# Design review: minibinder variants against ADP-ribose pyrophosphatase

The target is a bacterial ADP-ribose pyrophosphatase.

Target sequence: MSRIYPTQPIPAVGAVVFKDRSVLLVRRSQPPNQGLWAIPGGRIRLGETLRMAAEREIWEETGVRVLARHPIYIFDVIDRDEEGRVRYHYVITDLLADYLAGSPTAGDDALEARWITSEELDSLPMSEETMKLLRGKPPEDGFPAGWR

Starting binder sequence: DDEDDDIGDPYTSYDFMGIYEEIRANEDDPAALERIIARLQRMYHRSRSPRIKRLIARLIKEAAEFLEAARQ

Modelled complex:
Amino acid sequence: MSRIYPTQPIPAVGAVVFKDRSVLLVRRSQPPNQGLWAIPGGRIRLGETLRMAAEREIWEETGVRVLARHPIYIFDVIDRDEEGRVRYHYVITDLLADYLAGSPTAGDDALEARWITSEELDSLPMSEETMKLLRGKPPEDGFPAGWR
Amino acid sequence: DDEDDDIGDPYTSYDFMGIYEEIRANEDDPAALERIIARLQRMYHRSRSPRIKRLIARLIKEAAEFLEAARQ
Repeated sequence: MSRIYPTQPIPAVGAVVFKDRSVLLVRRSQPPNQGLWAIPGGRIRLGETLRMAAEREIWEETGVRVLARHPIYIFDVIDRDEEGRVRYHYVITDLLADYLAGSPTAGDDALEARWITSEELDSLPMSEETMKLLRGKPPEDGFPAGWR
Repeated sequence: DDEDDDIGDPYTSYDFMGIYEEIRANEDDPAALERIIARLQRMYHRSRSPRIKRLIARLIKEAAEFLEAARQ
């Protein structure tokens, strides 16, 4: 099924990965949110658990090895064309994940991949949902002390 | 994600994470790393997808770094 004009919502994952006081972000190369910084991730393949998909997508997109933990955020990405037709529809589950190894190198799905400090967030073009996750006041979620 | 560009490639759903794990399991075995690199080079040549080729190239680079370290 194509990711553009899909016939049903597409399940996807992201992973929130911290190293020291920095979070792993990518700059998106494709719509929706093209050119914006976001939590790295992608589509779930048939037969994958959320954790398997998160570990695979983070490695493919950034070269970073992670150990996926638990879901901490779930949201919709719905984009409509000028005629109101649904052009993109993702249901995204973000998991907390532990950094294991590697340095970020942008894969095919990203323009850039970097460790981003909390201070840098305000100077980057961020996707709205990523900013809500990183700056919002969710329930206890295991972020590093003082991140928000 | 750009998986749509991979349609028809022999490695579209290949378990590249599994190869990475194999590299790590053999990080101090030069002969095993050489065999893994040779396999990856053949896969690189066969793939027509720029995305998949870059993934394979990253694995080759990592295996080569371990091979270099293991020879010291």

All structures and outcomes described here are predictions from a structural model, and none has been verified by measurement.

## 1. Y20A+L55R

Provided Y20A+L55R is present, the binder's hold on the target is predicted to loosen. The edits remove an aromatic ring from the binder's helix 1 and put a charge in place of a leucine in helix 3. Neither the starting design nor this mutant settles into a reliable pose, so contacts cannot explain the decline. The starting design remains the parent, the best design so far and the one on which the next edit is made.

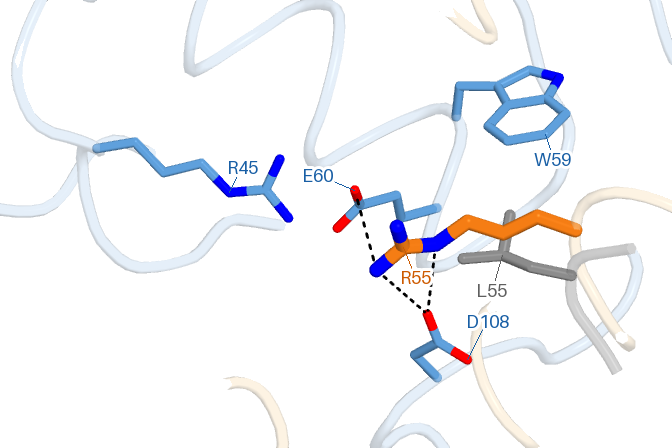
Close-up of L55R near target R45, W59, E60 and D108, with the old side chain in gray, the new one in orange and target residues in blue. Only one of the repeated predictions is pictured each time, with dashes for its possible hydrogen bonds; the description keeps to bonds found in a majority of the models.

## 2. R24Y

For the R24Y mutant, the computed binding affinity declines. A flexible, positive side chain in helix 1 becomes a neutral aromatic one. The binder's placement on the target is still uncertain, so no particular interaction can be blamed, and the parent is unchanged.

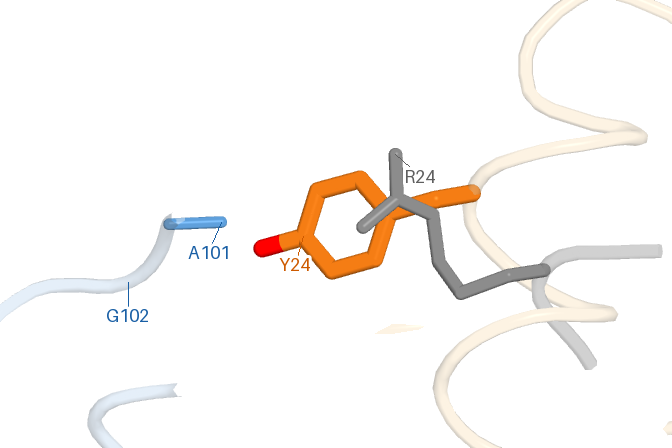
Close-up of R24Y with target A101 and G102.

## 3. E3D+M17E

With E3D+M17E in place, the binder is predicted to underperform the parent. E3D shortens an acidic side chain in the N-terminal loop, while M17E replaces a hydrophobic residue in helix 1 with an acid. There is no dependable pose from which to judge either edit, and both are dropped.

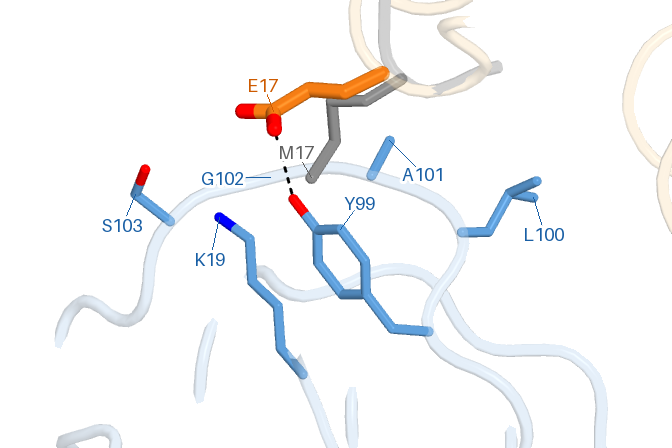
Close-up of M17E, with the old binder laid onto the new pose, showing target K19, Y99, L100, A101, G102 and S103.

## 4. R54Q

R54Q is expected to leave the binder holding the target less tightly. The edit removes a positive charge from helix 3 while keeping the position polar. The bound arrangement remains unresolved, as does the cause of the loss, and the parent keeps R54.

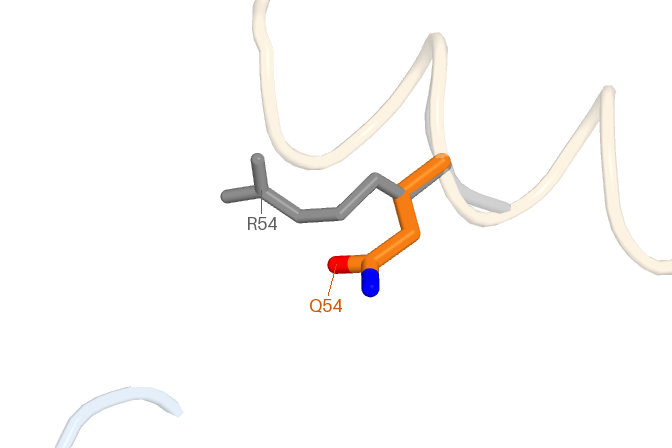
Close-up of R54Q, with the old binder laid onto the new pose and no target residue near enough to draw.

## 5. F16L+R24Y

In terms of predicted binding, F16L+R24Y is a large improvement over the parent. The binder now adopts a well-defined pose, with both edited helix 1 residues at the interface. Binder L16 rests against target W59, and binder Y24 lies over target A101 and G102.

R24Y alone is unfavorable in mutant 2, so adding F16L makes the difference, although Y24 may contribute once leucine is present. A plausible reading is that leucine offers a hydrophobic surface that fits beside the tryptophan where a larger, rigid ring does not. This mutant becomes the parent.

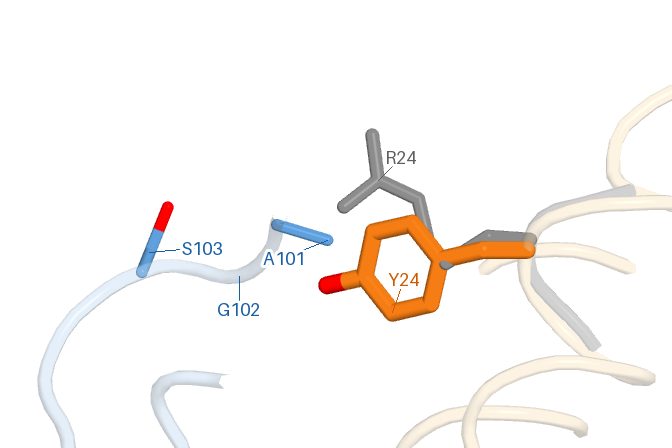
Close-up of R24Y, with the old binder laid onto the new pose, showing target A101, G102 and S103.

## 6. D2Q+L16Y

The modelled effect of D2Q+L16Y on binding, judged against the parent, is a large reduction. In the parent, loop residue D2 has no lasting contact with the target, whereas L16 meets target W59. The mutant loses its defined pose altogether. Suspicion falls on the return of a ring to position 16, but this pair alone cannot separate the edits. Neither is kept.

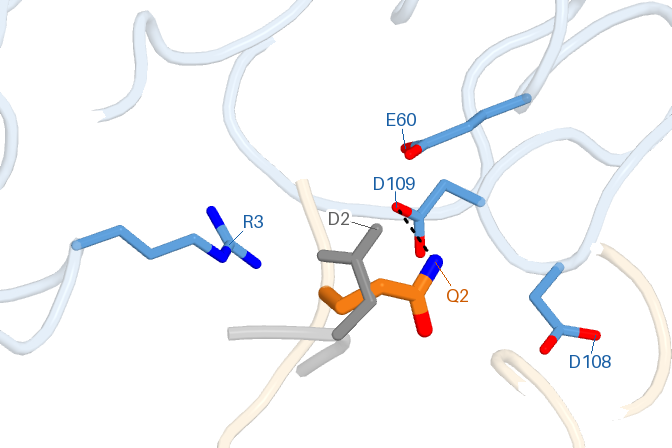
Close-up of D2Q with target R3, E60, D108 and D109.

## 7. L16Y

Provided L16Y is present, even on its own, the binder's hold is predicted to loosen sharply. The leucine that sits against target W59 is gone, and the pose again becomes unreliable. Both phenylalanine and tyrosine fare much worse than leucine here, which suggests that the site suits a compact aliphatic side chain and has little room for a ring. The parent keeps L16.

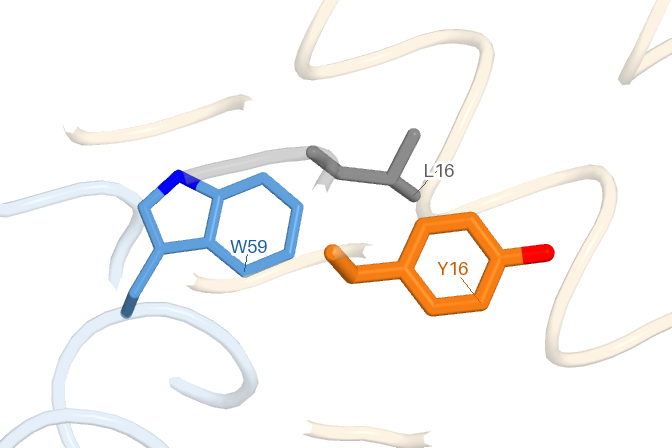
Close-up of L16Y with target W59.

## 8. E3Y+E21D

For the E3Y+E21D mutant, the predicted binding affinity improves. In the binder's loop, E3 gives up a salt bridge with target R43, and the new tyrosine leans against target R45. In helix 1, D21 preserves the salt bridge that E21 makes with target R65.

An aromatic ring is a good partner for arginine, and a shorter acid has less flexibility to lose on binding. Either could account for the gain, since neither edit is tested alone. Both are carried forward in the new parent.

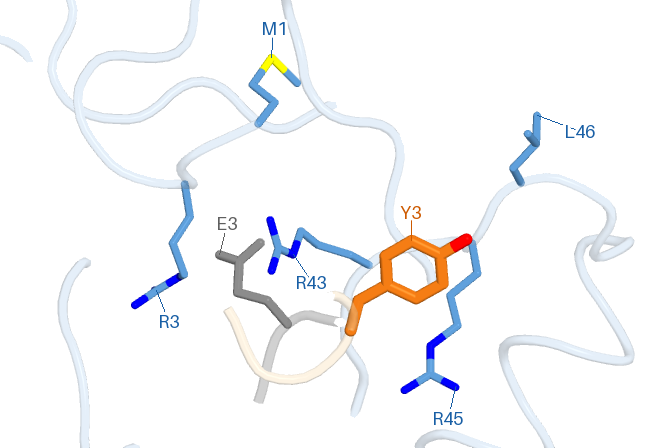
Close-up of E3Y with target M1, R3, R43, R45 and L46.

## 9. R51Y

With R51Y in place, the binder is expected to underperform the parent. Binder R51, in helix 3, forms a salt bridge with target E60 but also sits near the positive charge of target R45. Tyrosine removes that possible repulsion and still touches E60, forming a hydrogen bond to it. The charge pairing appears to be worth more than this relief and the neutral contact together, so R51 stays.

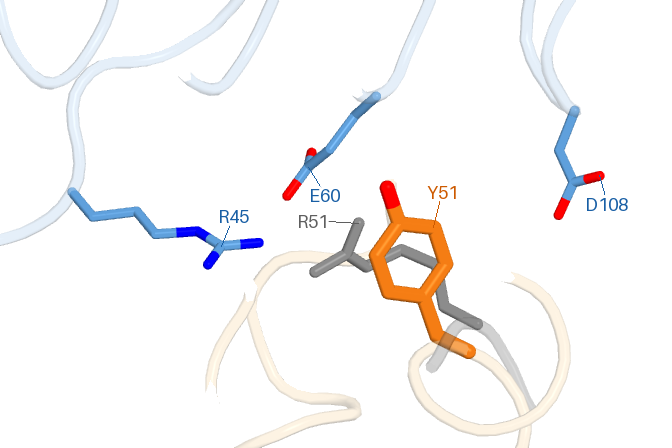
Close-up of R51Y with target R45, E60 and D108.

## 10. D2N

D2N is predicted to leave the binder holding the target about as tightly as before. In the current parent, loop residue D2 lies close to another acid, target D109. Asparagine removes the like-charge pairing but finds no consistent partner. The repulsion probably costs little at a chain end that can move away, and the edit is not adopted.

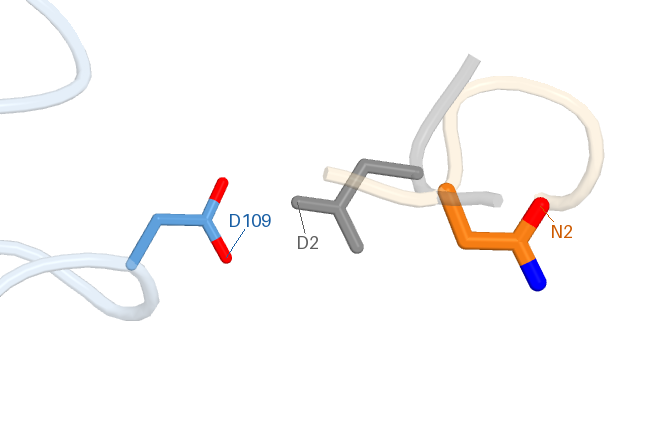
Close-up of D2N with target D109.

## 11. S13W

In terms of computed binding, S13W is a large step backward from the parent. Binder S13, in helix 1, nestles against target R56 and E60 and forms a hydrogen bond to E60. With tryptophan there, the binder can no longer be placed reliably. The likely cause is crowding where the two helices approach closely, perhaps compounded by loss of the hydroxyl. The parent retains serine.

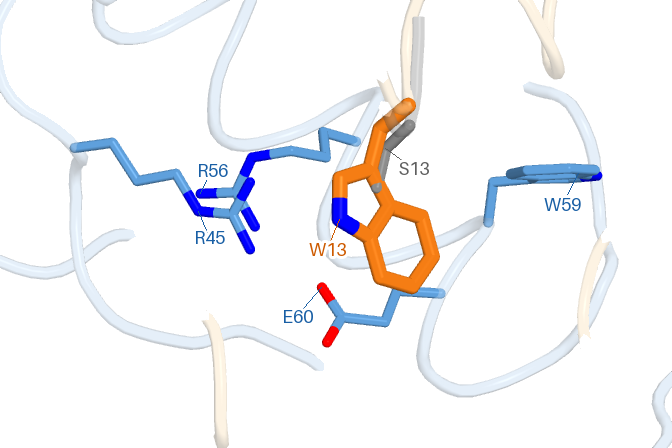
Close-up of S13W with target R45, R56, W59 and E60.

## 12. D6Q+M17Q

Judged against the parent, the predicted effect of D6Q+M17Q on binding is a large reduction. Binder D6 ties the loop to target R45 through a salt bridge, which Q6 does not replace with any stable contact. Binder M17 spreads across target E55, R56, W59 and R65. Q17 loses touch with E55 but still reaches the others and adds a hydrogen bond to R65.

That bond seems a poor return for losing a charge pair and putting a polar amide beside the tryptophan, though each edit's share is unknown. Both are dropped.

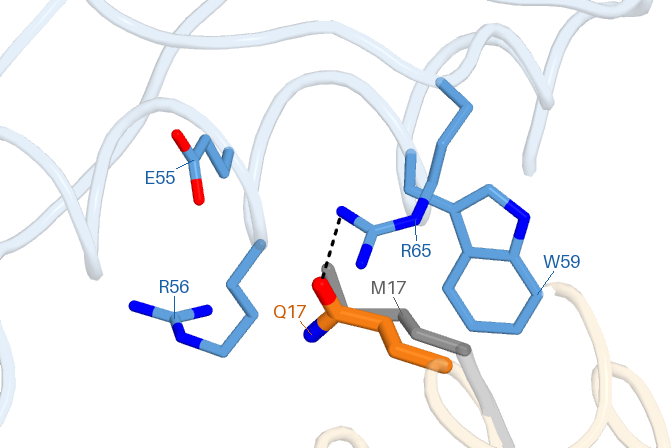
Close-up of M17Q with target E55, R56, W59 and R65.

## 13. D21N

Provided D21N is present, the binder's hold on the target is expected to loosen. The salt bridge from helix 1 to target R65 becomes a hydrogen bond. Because asparagine is nearly the same size and shape as aspartate, the result points to the negative charge as the useful feature. D21 remains in the parent.

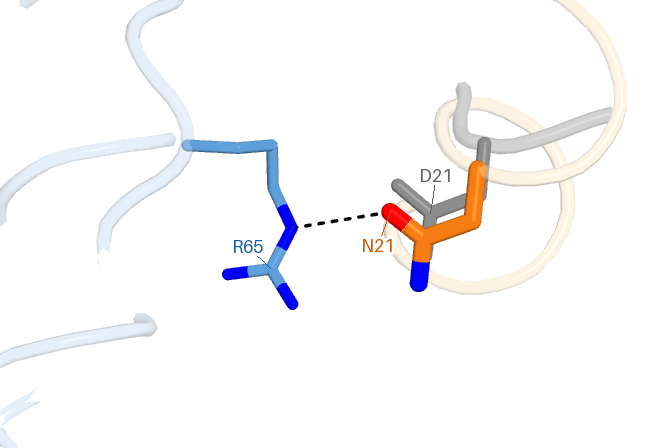
Close-up of D21N with target R65.

## 14. M17L+L55A

For the M17L+L55A mutant, the modelled binding affinity declines steeply. Binder L17 still meets target R56, W59 and R65 but no longer reaches E55. In helix 3, binder L55 covers target W59 and E60, while alanine reaches only W59.

The losses extend to unedited residues: binder S13 no longer sits snugly against target E60, and binder R58 loses its hydrogen bond to that residue's backbone. The shorter side chains may unsettle this whole patch, but the effect cannot be assigned to one of them. The parent is unchanged.

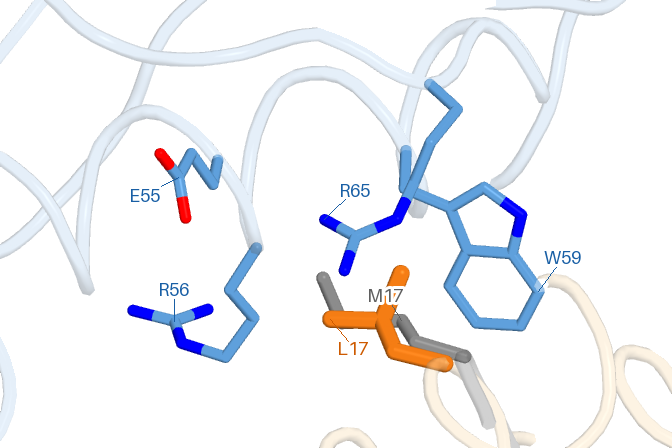
Close-up of M17L with target E55, R56, W59 and R65.

## 15. Y20A

With Y20A in place, the binder is predicted to outperform the parent. Binder Y20, in helix 1, lies against target W59 and R65 and forms hydrogen bonds to the backbone of target G63 and G102. Alanine keeps only the contact with R65.

The contacts alone do not explain the gain. Perhaps the tyrosine fits only with some strain, and alanine lets the helix seat more comfortably. The same edit is part of the unfavorable mutant 1, but there it comes with L55R and on a different parent. Y20A is carried forward.

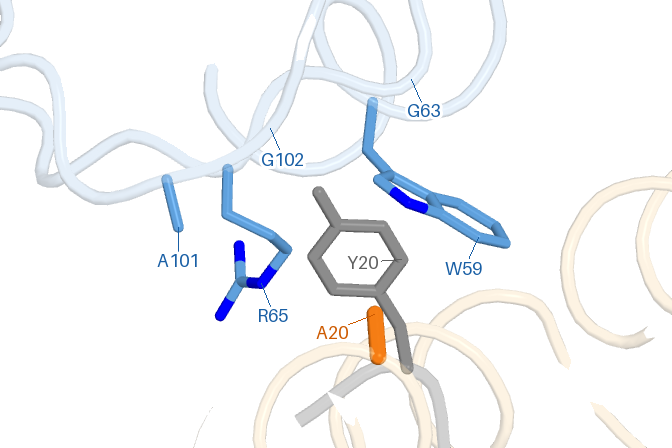
Close-up of Y20A with target W59, G63, R65, A101 and G102.

## 16. E62D

The computed effect of E62D on binding, judged against the new parent, is essentially neutral. Binder E62, in helix 3, only grazes target G102, and the shorter aspartate makes no persistent contact. This position seems to lie at the rim of the interface, where little is at stake. The parent keeps E62.

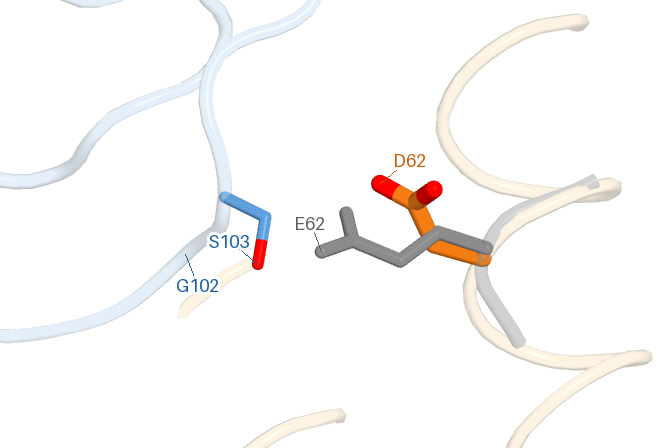
Close-up of E62D with target G102 and S103.

## 17. R51K+L55M

In terms of predicted binding, R51K+L55M is neither a clear gain nor a clear loss. Both helix 3 edits conserve the local chemistry. Binder K51 keeps the salt bridge with target E60 and remains near target R45, while binder M55 covers target W59 and E60 as leucine does. Elsewhere, binder Y3 loses its contact with target R45, with no evident net cost. These positions appear to tolerate similar side chains, at least as a pair, but the parent stays as it is.

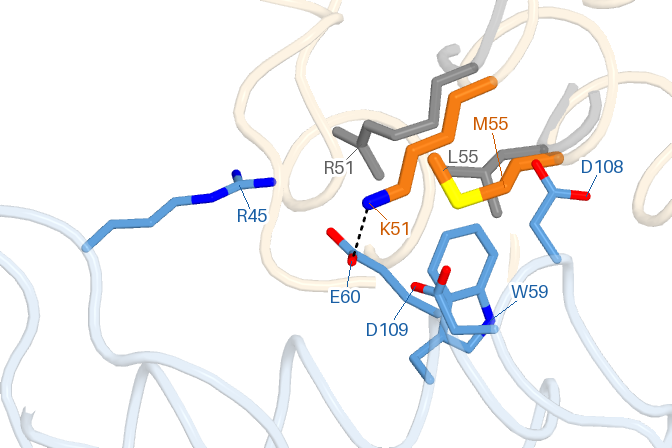
Close-up of R51K+L55M with target R45, W59, E60, D108 and D109.

## 18. D21F+R58K

D21F+R58K is expected to leave the binder holding the target far less tightly. Binder F21 merely brushes target R65, so the salt bridge is lost, and binder A20 also loses touch with that arginine. In helix 3, binder R58 forms hydrogen bonds to the backbone of target W59 and E60 and rests against target T105. Lysine stays against T105 but bonds to its backbone instead.

A new salt bridge between binder D1 and target R3 does not compensate. Mutant 13 suggests that losing the acid explains some of the decline, while the cost of R58K is not isolated. Neither edit is kept.

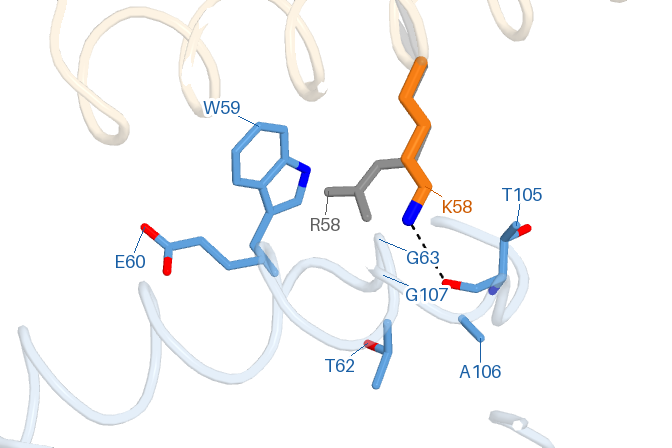
Close-up of R58K with target W59, E60, T62, G63, T105, A106 and G107.

## The best design

The best design in the series is mutant 15, which carries E3Y+F16L+Y20A+E21D+R24Y relative to the start. Its predicted binding is far better than that of the starting design, and its interface is modelled with confidence.

Final binder sequence: DDYDDDIGDPYTSYDLMGIADEIYANEDDPAALERIIARLQRMYHRSRSPRIKRLIARLIKEAAEFLEAARQ

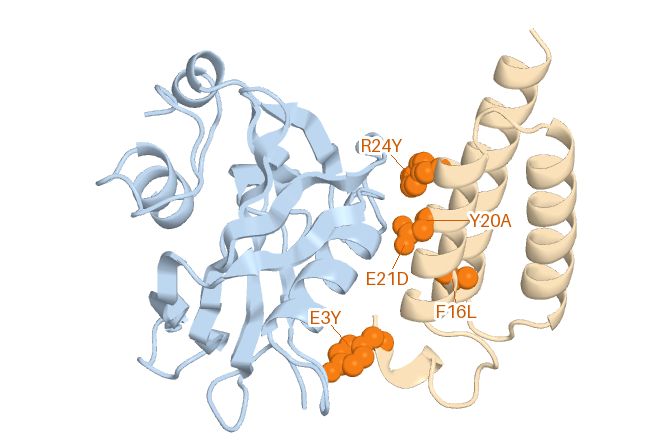
The whole final complex, with the target in pale blue, the binder in pale orange and the side chains that differ from the start as orange spheres.

## What this target wants from a binder

The predictions favor aliphatic side chains around target W59, supplied by binder L16, M17, L55 and L59. Leucine at position 16 has the clearest support. Methionine at 17 and leucine or methionine at 55 are the preferred choices, though that evidence comes from paired edits. Nearby on helix 1, small residues do better: serine at 13, next to target R56 and E60, and alanine at 20, next to target R65.

Around this core, the predictions favor complementary charges, with an acid at binder position 21 for target R65 and arginine or lysine at 51 for target E60. Binder D6 pairs with target R45, binder R54 pairs with target D108, and binder R58 holds the target backbone at W59 and E60. All three are worth keeping, although the evidence for each is less direct.

Tyrosines complete the modelled interface: binder Y3 at target R45, binder Y14 at target E48, M52 and R56, and binder Y24 at target A101 and G102. Their individual value in this pose is unproven, and binder Y14, like L59, is never varied. Conservative edits at binder positions 2 and 62 make little difference.

The predictions argue against aromatic bulk at binder positions 13, 16 and 20, against neutralizing 21 or 51, and against paired edits that replace M17 while also removing the acid at 6 or trimming the side chain at 55.